Editing a minibinder for an OmpA-like domain

The target is an OmpA-like domain-containing protein from unclassified Ignavibacteriota.

Target sequence: MNKLQNIRILSFITLLFMLGLMSCKSQKGNYIHVMPHVNYEFSFEKAETVELSPRLTEFLDYVVVEMQNNKDYYLMITGHSDNTADSETNLKRAIGRANNVAEYVKKKGISADRLKIFNKGASEPIASQNDENSLALNRRVEIKMTF

Starting binder sequence: SAEELERALLEALEAGDEELAAELIRELIRRGLASRGFQFVYGRGSKDVRKRAFQLFQRERRKAFEEAERQ

Folding the sequences together gives this model.
């Protein structure tokens, strides 16, 4: 009881600060009329790993249910790699990740025409590639659910 | 800060405070932080929190689109 009250009070104070600071930021750009989406990213443990993790398949099960309930949704799937191999191998790893996601949701009943698949290989890193932690962040699949 | 907003969202989801969670998600969307905010709570939440985070983020993103379209 007191713990939940304290959480709500702290969150309310934080929200009030954000609302006060937001009056200059409440102006909307025209970018809101661009296709709305939520971008989800899931990493792969090793450079060559394309197998879907249990956390990723759990997420995809939620995606399947949501797409079954909303026929206007599309799924954009982009494969990425780190830079530890030649360009051709990096492209194979990246597309392998995206294809495995697409195959999983198709097996669960999502029509292929609701999927858009992209391969970026190593061309769009989100972290430096100077150590293993940074390389791991780039070994990823990007999943956008659009509507 | 973005970190405070993300921690508040995780706490709201853990407490089952859906109304507060939705408000925090709307702020994340407005700031362009929806993806980062989702990853924060999805990586740290229980199974129930992860499912709820997915449901609420999708709902609030759809609402934001519908509001922008009426303008």
């Amino acid at each position: 009881m007191n713990k939940l009250q304290n959480i709500r009070i702290l969150s309310f104070i934080t929200l009030l600060f954000m609302l006060g600071l937001m009056s200059c930021k409440s102006q909307k750009g025209n970018y809101i009329h661009v296709m709305p989406h939520v971008n989800y990213e899931f990493s792969f443990e090793k450079a060559e790993t394309v197998e879907l993790s249990p956390r990723l398949t759990e997420f995809l099960d939620y995606v399947v249910v949501e797409m079954q309930n909303n026929k206007d949704y599309y799924l954009m799937i982009t494969g990425h790699s780190d830079n530890t191999a030649d360009s051709e191998t990096n492209l194979k790893r990246a597309i392998g990740r995206a294809n495995n996601v697409a195959e999983y949701v198709k097996k669960k009943g999502i029509s292929a025409d609701r999927l858009k698949i992209f391969n970026k290989g190593a061309s769009e890193p989100i972290a430096s590639q100077n150590d293993e932690n940074s390389l791991a962040l780039n070994r990823r699949v990007e999943i956008k659910m659009t509507f | 800060s973005a970190e405070e907003l993300e921690r508040a969202l995780l706490e709201a989801l853990e407490a089952g405070d859906e109304e507060l969670a939705a408000e925090l998600i709307r702020e994340l969307i407005r700031r362009g932080l929806a993806s980062r905010g989702f990853q924060f709570v999805y990586g740290r939440g229980s199974k129930d929190v992860r499912k709820r985070a997915f449901q609420l983020f999708q709902r609030e993103r759809r609402k934001a689109f519908e509001e922008a379209e009426r303008q």

All structures and outcomes here are computed by a model, not measured, and real binding may differ.

1. Q: What does R61L, in the binder's fourth helix, do? A: It is predicted to strengthen binding. Arg61 hydrogen-bonds to the backbone of target His37 and lies against His37, Val38 and Phe147. Leu61 gives up that bond and rests on Pro36 and His37. A compact nonpolar side chain probably suits this loop better than a long charged one. The edit is kept.

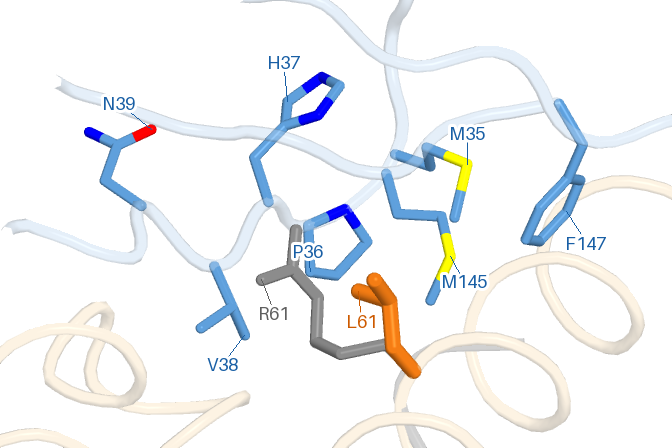
R61L near target Pro36, His37, Val38 and Phe147, with the old side chain gray, the new one orange and target residues blue. Throughout, dashed lines are the polar contacts of just the one model drawn; the text goes by what most predictions agree on, which may be fewer bonds.

2. Q: How does G43S, in the third helix, fare? A: Predicted binding is about the same as for the best design so far. Glycine and serine both only graze target Arg55, so the added hydroxyl seems to find no use. Gly43 stays.

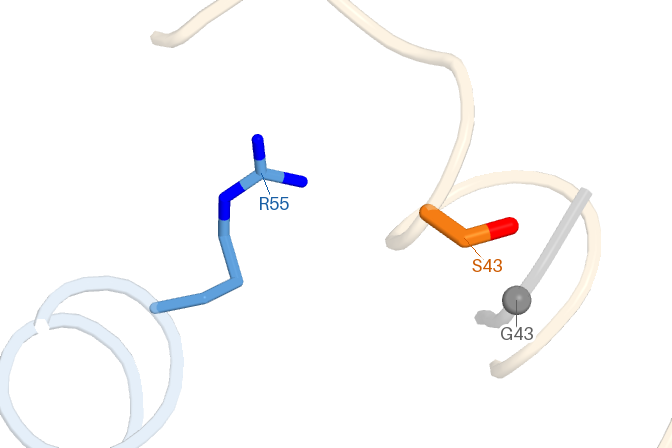
G43S beside target Arg55.

3. Q: What happens with E4A, Y42F and F57V together? A: This mutant is more likely to bind, by the model. Binder Phe42 keeps the tyrosine's contacts with target Phe42, Arg55, Phe59 and Tyr62, but loses the hydrogen bonds to Glu58 and the Phe59 backbone. Val57 sits against target Val38, which Phe57 only brushes. Position 4, in the first helix, makes no lasting contact either way. The pose moves, costing binder Ser35 its packing against target Asn39 and binder Arg62 a hydrogen bond to target Tyr73. No edit can be credited alone, and all three are carried forward.

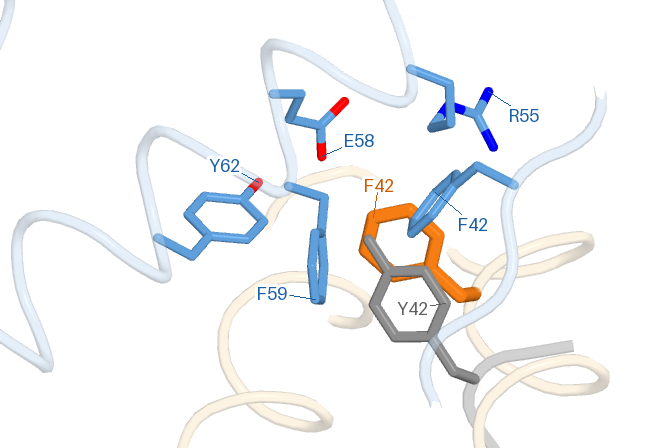
Y42F among target Phe42, Arg55, Glu58, Phe59 and Tyr62.

4. Q: What about K47E, R50P and F54A, all in the fourth helix? A: They are predicted to destabilize the complex greatly, and the model cannot place the binder reliably. Alanine removes the ring that Phe54 lays across target Tyr40, Phe59, Tyr62, Val63, Glu66 and Met145. Proline removes Arg50's salt bridge to target Glu58 and may distort the helix, while Glu47 brings negative charge near that same glutamate. Any of these could contribute, and none is kept.

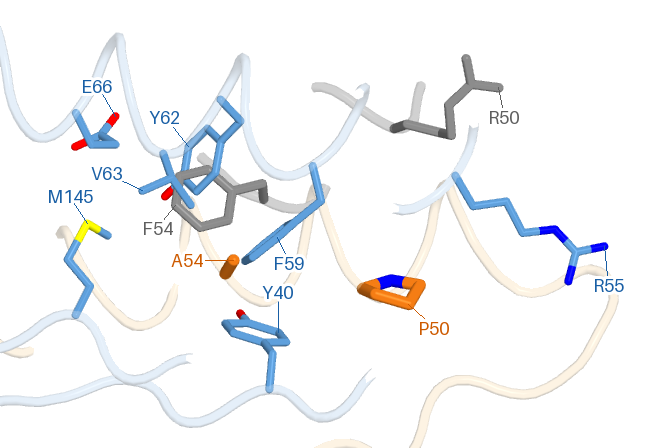
F54A and R50P with target Tyr40, Arg55, Phe59, Tyr62 and Met145.

5. Q: What does R50M do alone? A: Predicted binding weakens sharply. Arg50 pairs with target Glu58 while lying against the like-charged Arg55. Met50 touches Arg55 and Phe59 but cannot form the salt bridge, and in the altered pose binder Phe42 loses target Phe59 and Tyr62. The bridge appears to be worth more than relief from the nearby positive charge. Arg50 stays.

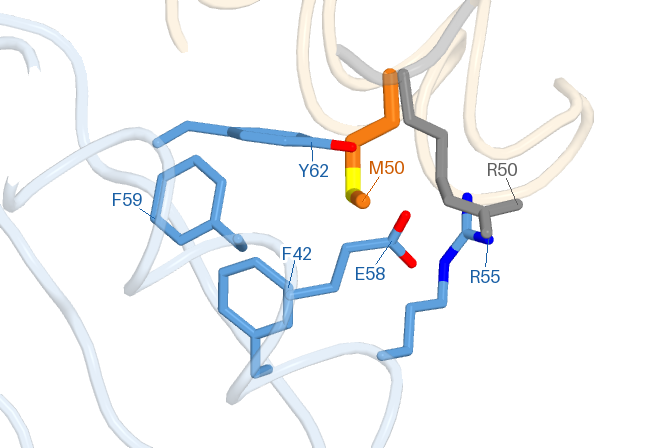
R50M near target Arg55, Glu58 and Phe59, with the old binder overlaid on the new pose.

6. Q: How does the binder respond to F42V? A: It is far less likely to bind, by the model. The pose changes, and Val42 holds only target Arg55, through packing and a backbone hydrogen bond. Valine is probably too short to reach the rings of target Phe42, Phe59 and Tyr62 as phenylalanine does. The edit is dropped.

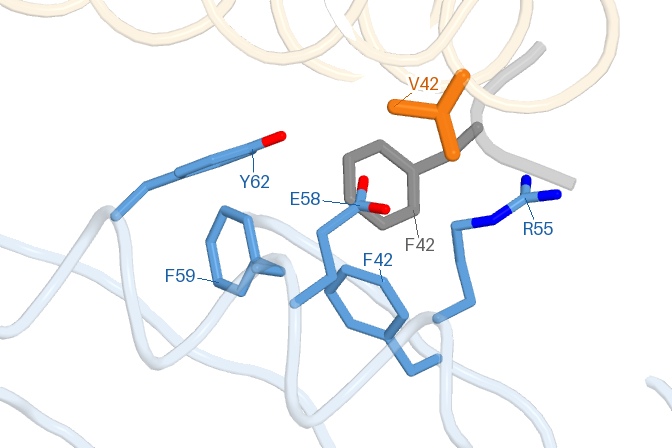
F42V facing target Phe42, Arg55, Phe59 and Tyr62.

7. Q: What comes of L61M? A: Predicted binding is essentially unchanged. Methionine covers target Pro36, His37 and Val38, as leucine does in the best design so far, suggesting that either nonpolar side chain fits. Elsewhere, binder Ser35 regains contact with target Asn39 and binder Gln58 loses target Glu66. Leu61 stays.

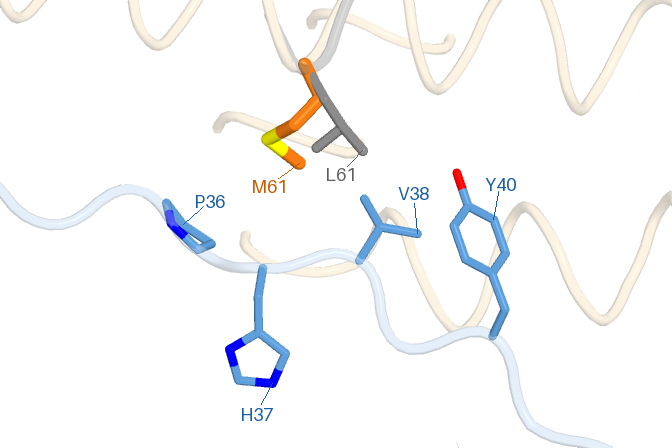
L61M beside target Pro36, His37 and Val38.

8. Q: What does F65P, late in the fourth helix, do? A: The complex is predicted to be about as stable as before. Phe65 leans on target Phe147, whereas Pro65 only skims Val34. The binder repositions, and its Gln58 and Arg62 gain hydrogen bonds to target Tyr73, which may offset the lost ring contact. Phe65 is retained.

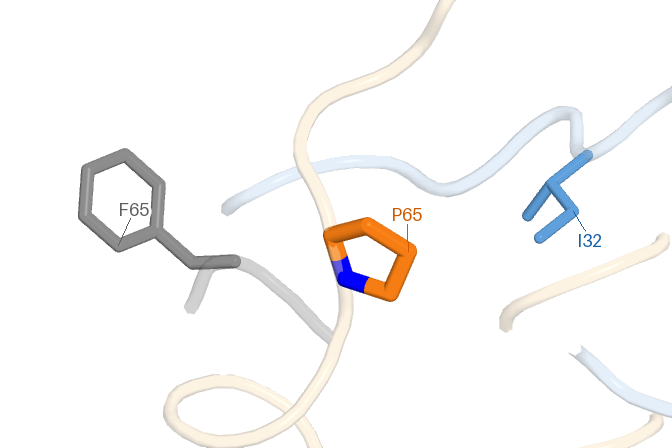
F65P near target Ile32, with the old binder overlaid on the new pose.

9. Q: How does R62F, in the same helix, fare? A: It is predicted to diminish binding severely, leaving no dependable pose. Arg62 forms a salt bridge with target Asp72 and lies along Tyr73 and Phe147. Phenylalanine cannot pair with the aspartate, and its rigid ring may fit poorly where a flexible chain does. Arg62 stays.

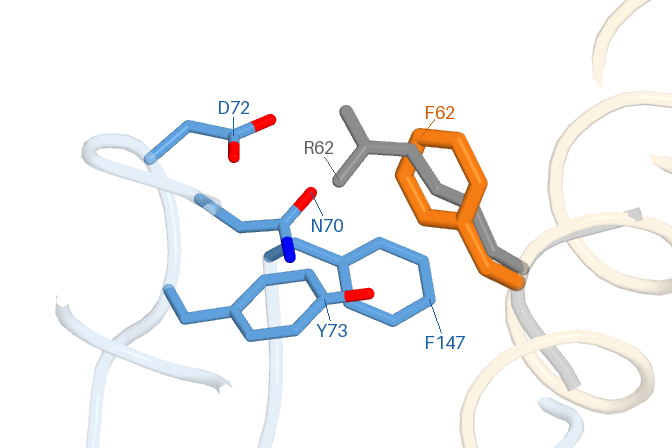
R62F overlaid on the earlier pose, near target Asp72, Tyr73 and Phe147.

10. Q: What follows from R50K, F54Y and E69Q? A: Together they are predicted to weaken binding greatly, and the binder's placement becomes uncertain. Lysine keeps the charge at 50 but may not reach target Glu58 as arginine does. Tyr54 adds a hydroxyl at a largely nonpolar site around target Phe59, Val63 and Met145. Glu69 has no persistent contact to lose. The causes cannot be separated, and all three edits are dropped.

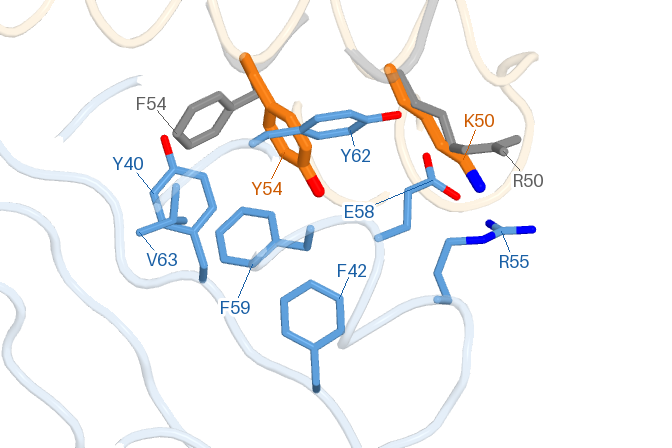
F54Y and R50K overlaid on the earlier pose, near target Tyr40, Glu58, Phe59 and Val63.

11. Q: What about F38I, F42K and F65Y? A: By the model, this mutant is much less likely to bind, and no trustworthy pose emerges. Third-helix Phe38 normally rests against target Tyr40 and Phe59, and binder Phe42 sits in the adjoining aromatic patch. Losing both rings while adding a charge near target Arg55 is a plausible cause, though the effect of Tyr65 near target Phe147 is unknown. None is kept.

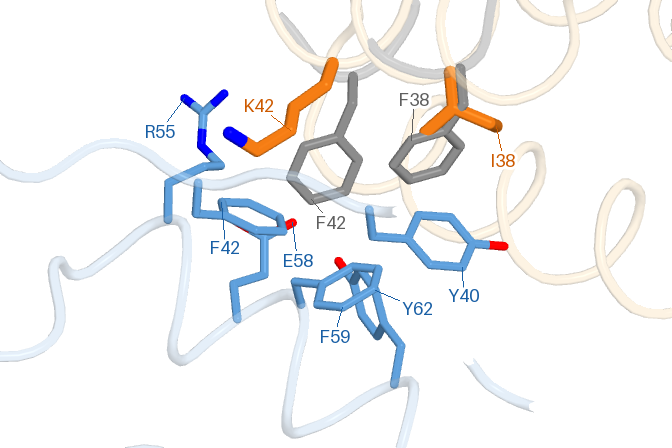
F42K and F38I overlaid on the earlier pose, near target Tyr40, Phe42, Arg55 and Phe59.

12. Q: What does K51E, in the fourth helix, do? A: The complex is predicted to be strongly destabilized, with no reliable pose. Lys51 lies against target Tyr62, on a helix that also carries Glu58 and Glu66. Glutamate offers the ring a shorter chain and may be repelled by these acidic residues. Lys51 stays.

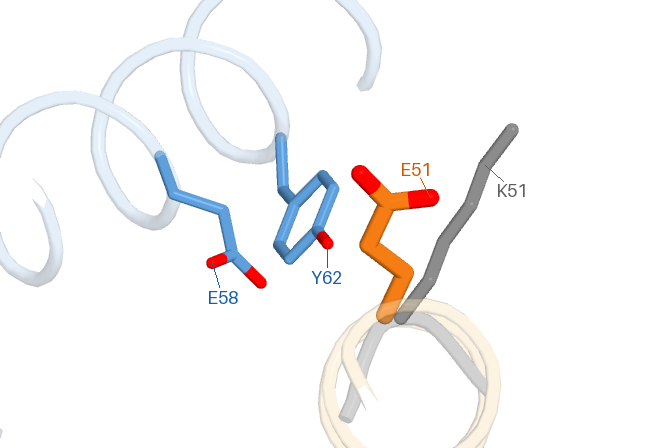
K51E overlaid on the earlier pose, near target Glu58 and Tyr62.

13. Q: How does F42R fare? A: Predicted binding falls steeply, and the model finds no convincing placement. Arginine is long, but it puts a positive charge among the target's aromatic rings and beside Arg55. Taken with the valine result, this suggests that the site needs both bulk and nonpolar character. The binder keeps Phe42.

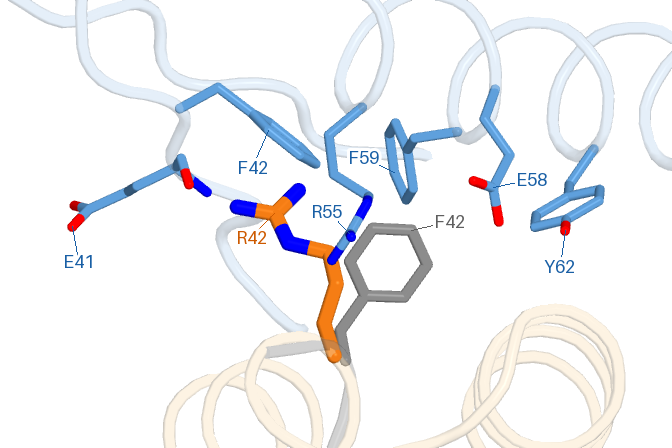
F42R overlaid on the earlier pose, near target Phe42, Arg55, Phe59 and Tyr62.

14. Q: What is the effect of F38L? A: It is predicted to weaken binding. Leu38 keeps target Tyr40 but trades Phe59 for Val38 as the pose adjusts. Binder Arg62 gains a hydrogen bond to target Tyr73, and binder Phe65 gains contact with target Pro36. These apparently do not replace a ring spanning Tyr40 and Phe59, so Phe38 stays.

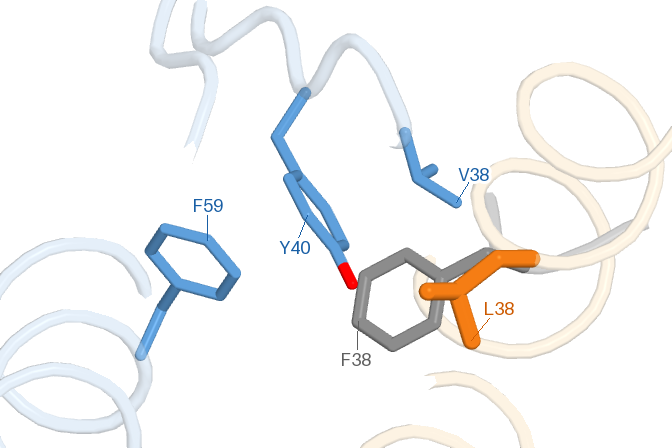
F38L with target Val38, Tyr40 and Phe59.

15. Q: What happens with R62P? A: This mutant is less likely to bind, by the model. Pro62 keeps none of arginine's contacts with target Asp72, Tyr73 and Phe147. The binder shifts, its Phe65 moving from target Phe147 to Pro36 and its Gln39 settling against target Glu41. The contacts do not show clearly why proline costs less than phenylalanine here. The edit is dropped.

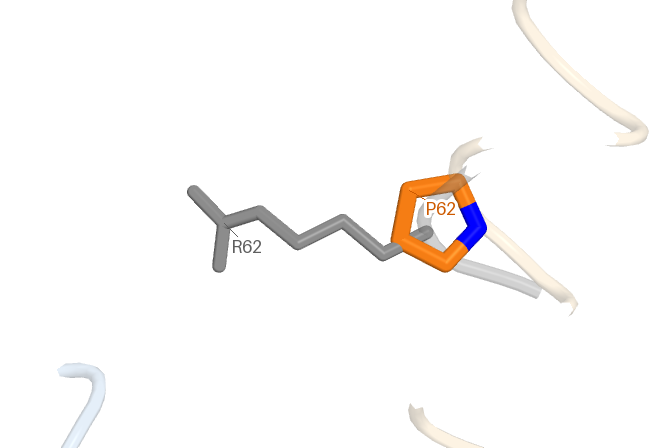
R62P, with the old binder overlaid on the new pose and no target residue near enough to draw.

16. Q: And R62E? A: It is predicted to diminish binding greatly, and the pose becomes unreliable. Glutamate removes the salt bridge and presents a negative charge to target Asp72, so repulsion probably adds to the loss. Arg62 stays.

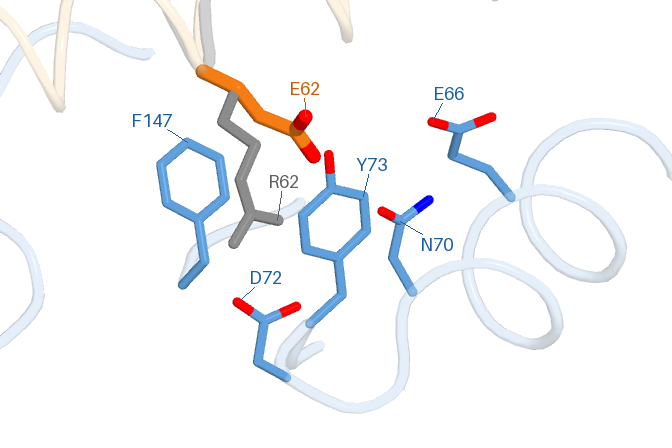
R62E overlaid on the earlier pose, near target Glu66, Asp72, Tyr73 and Phe147.

17. Q: What do I29V, A34L and A64V do together? A: The model predicts a much less stable complex and cannot settle on a pose. Ile29, in the second helix, touches target Pro36, while Ala34 and Ala64 lie just within reach of target Val38 and Pro36, respectively. Shortening the isoleucine and enlarging the alanines could spoil the fit to this loop or the binder's own packing, but no edit is tested alone. None is kept.

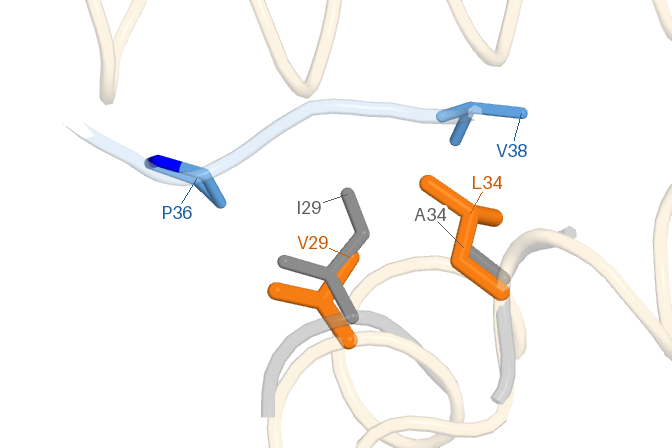
A34L and I29V overlaid on the earlier pose, near target Pro36 and Val38.

18. Q: What does F65K do? A: It is predicted to boost binding. Phe65 touches only target Phe147, while Lys65 keeps that contact and adds Met35 and Pro36. No salt bridge appears, so the gain probably comes from lysine's long, flexible chain lying along the loop. The edit is kept.

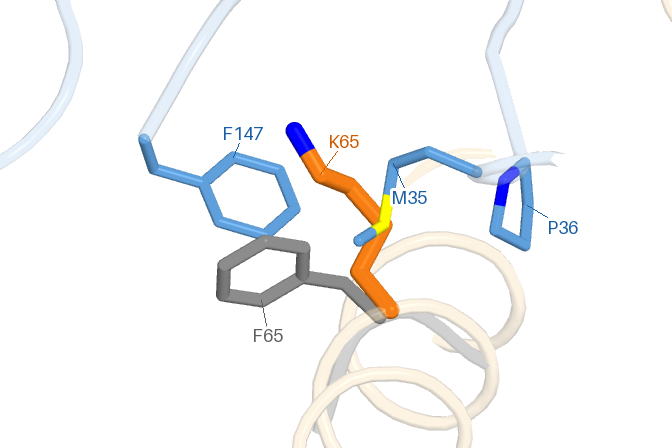
F65K with target Met35, Pro36 and Phe147, with the old binder overlaid on the new pose.

The best design overall carries E4A, Y42F, F57V, R61L and F65K. It is predicted to bind far more strongly than the starting design, and the model is confident in its interface.

Final binder sequence: SAEALERALLEALEAGDEELAAELIRELIRRGLASRGFQFVFGRGSKDVRKRAFQLVQRELRKAKEEAERQ

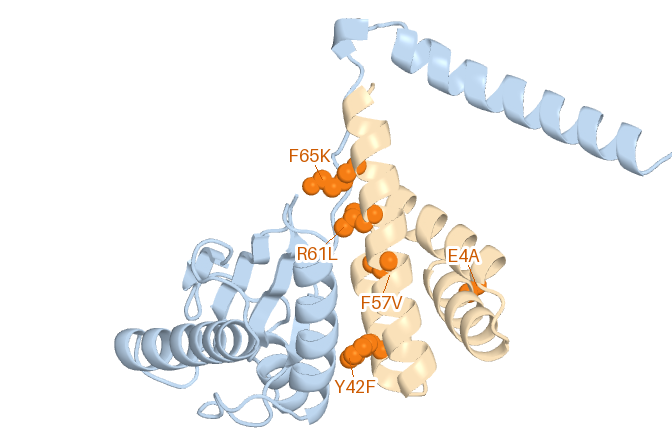
The final complex, with the target pale blue, the binder pale orange and the changed side chains as orange spheres.

For this target, the predictions favor aromatic rings at binder positions 38, 42 and 54, covering the patch around target Tyr40, Phe42, Phe59 and Tyr62. Single edits support this at 38 and 42. The case for Phe54 rests on its broad contacts and on combined edits.

They also favor positive side chains around that core: Arg50 paired with target Glu58, Lys51 against target Tyr62, and Arg62 paired with target Asp72. Along the target loop from Met35 to Val38, they favor leucine or methionine at binder position 61 and lysine at 65, with Val57 contributing a contact whose value is not isolated.

The changes to avoid, by the model, are smaller aliphatic side chains at 38 or 42, a positive charge at 42, glutamate at 51 or 62, and replacements at 50 or 62 that give up the salt bridges.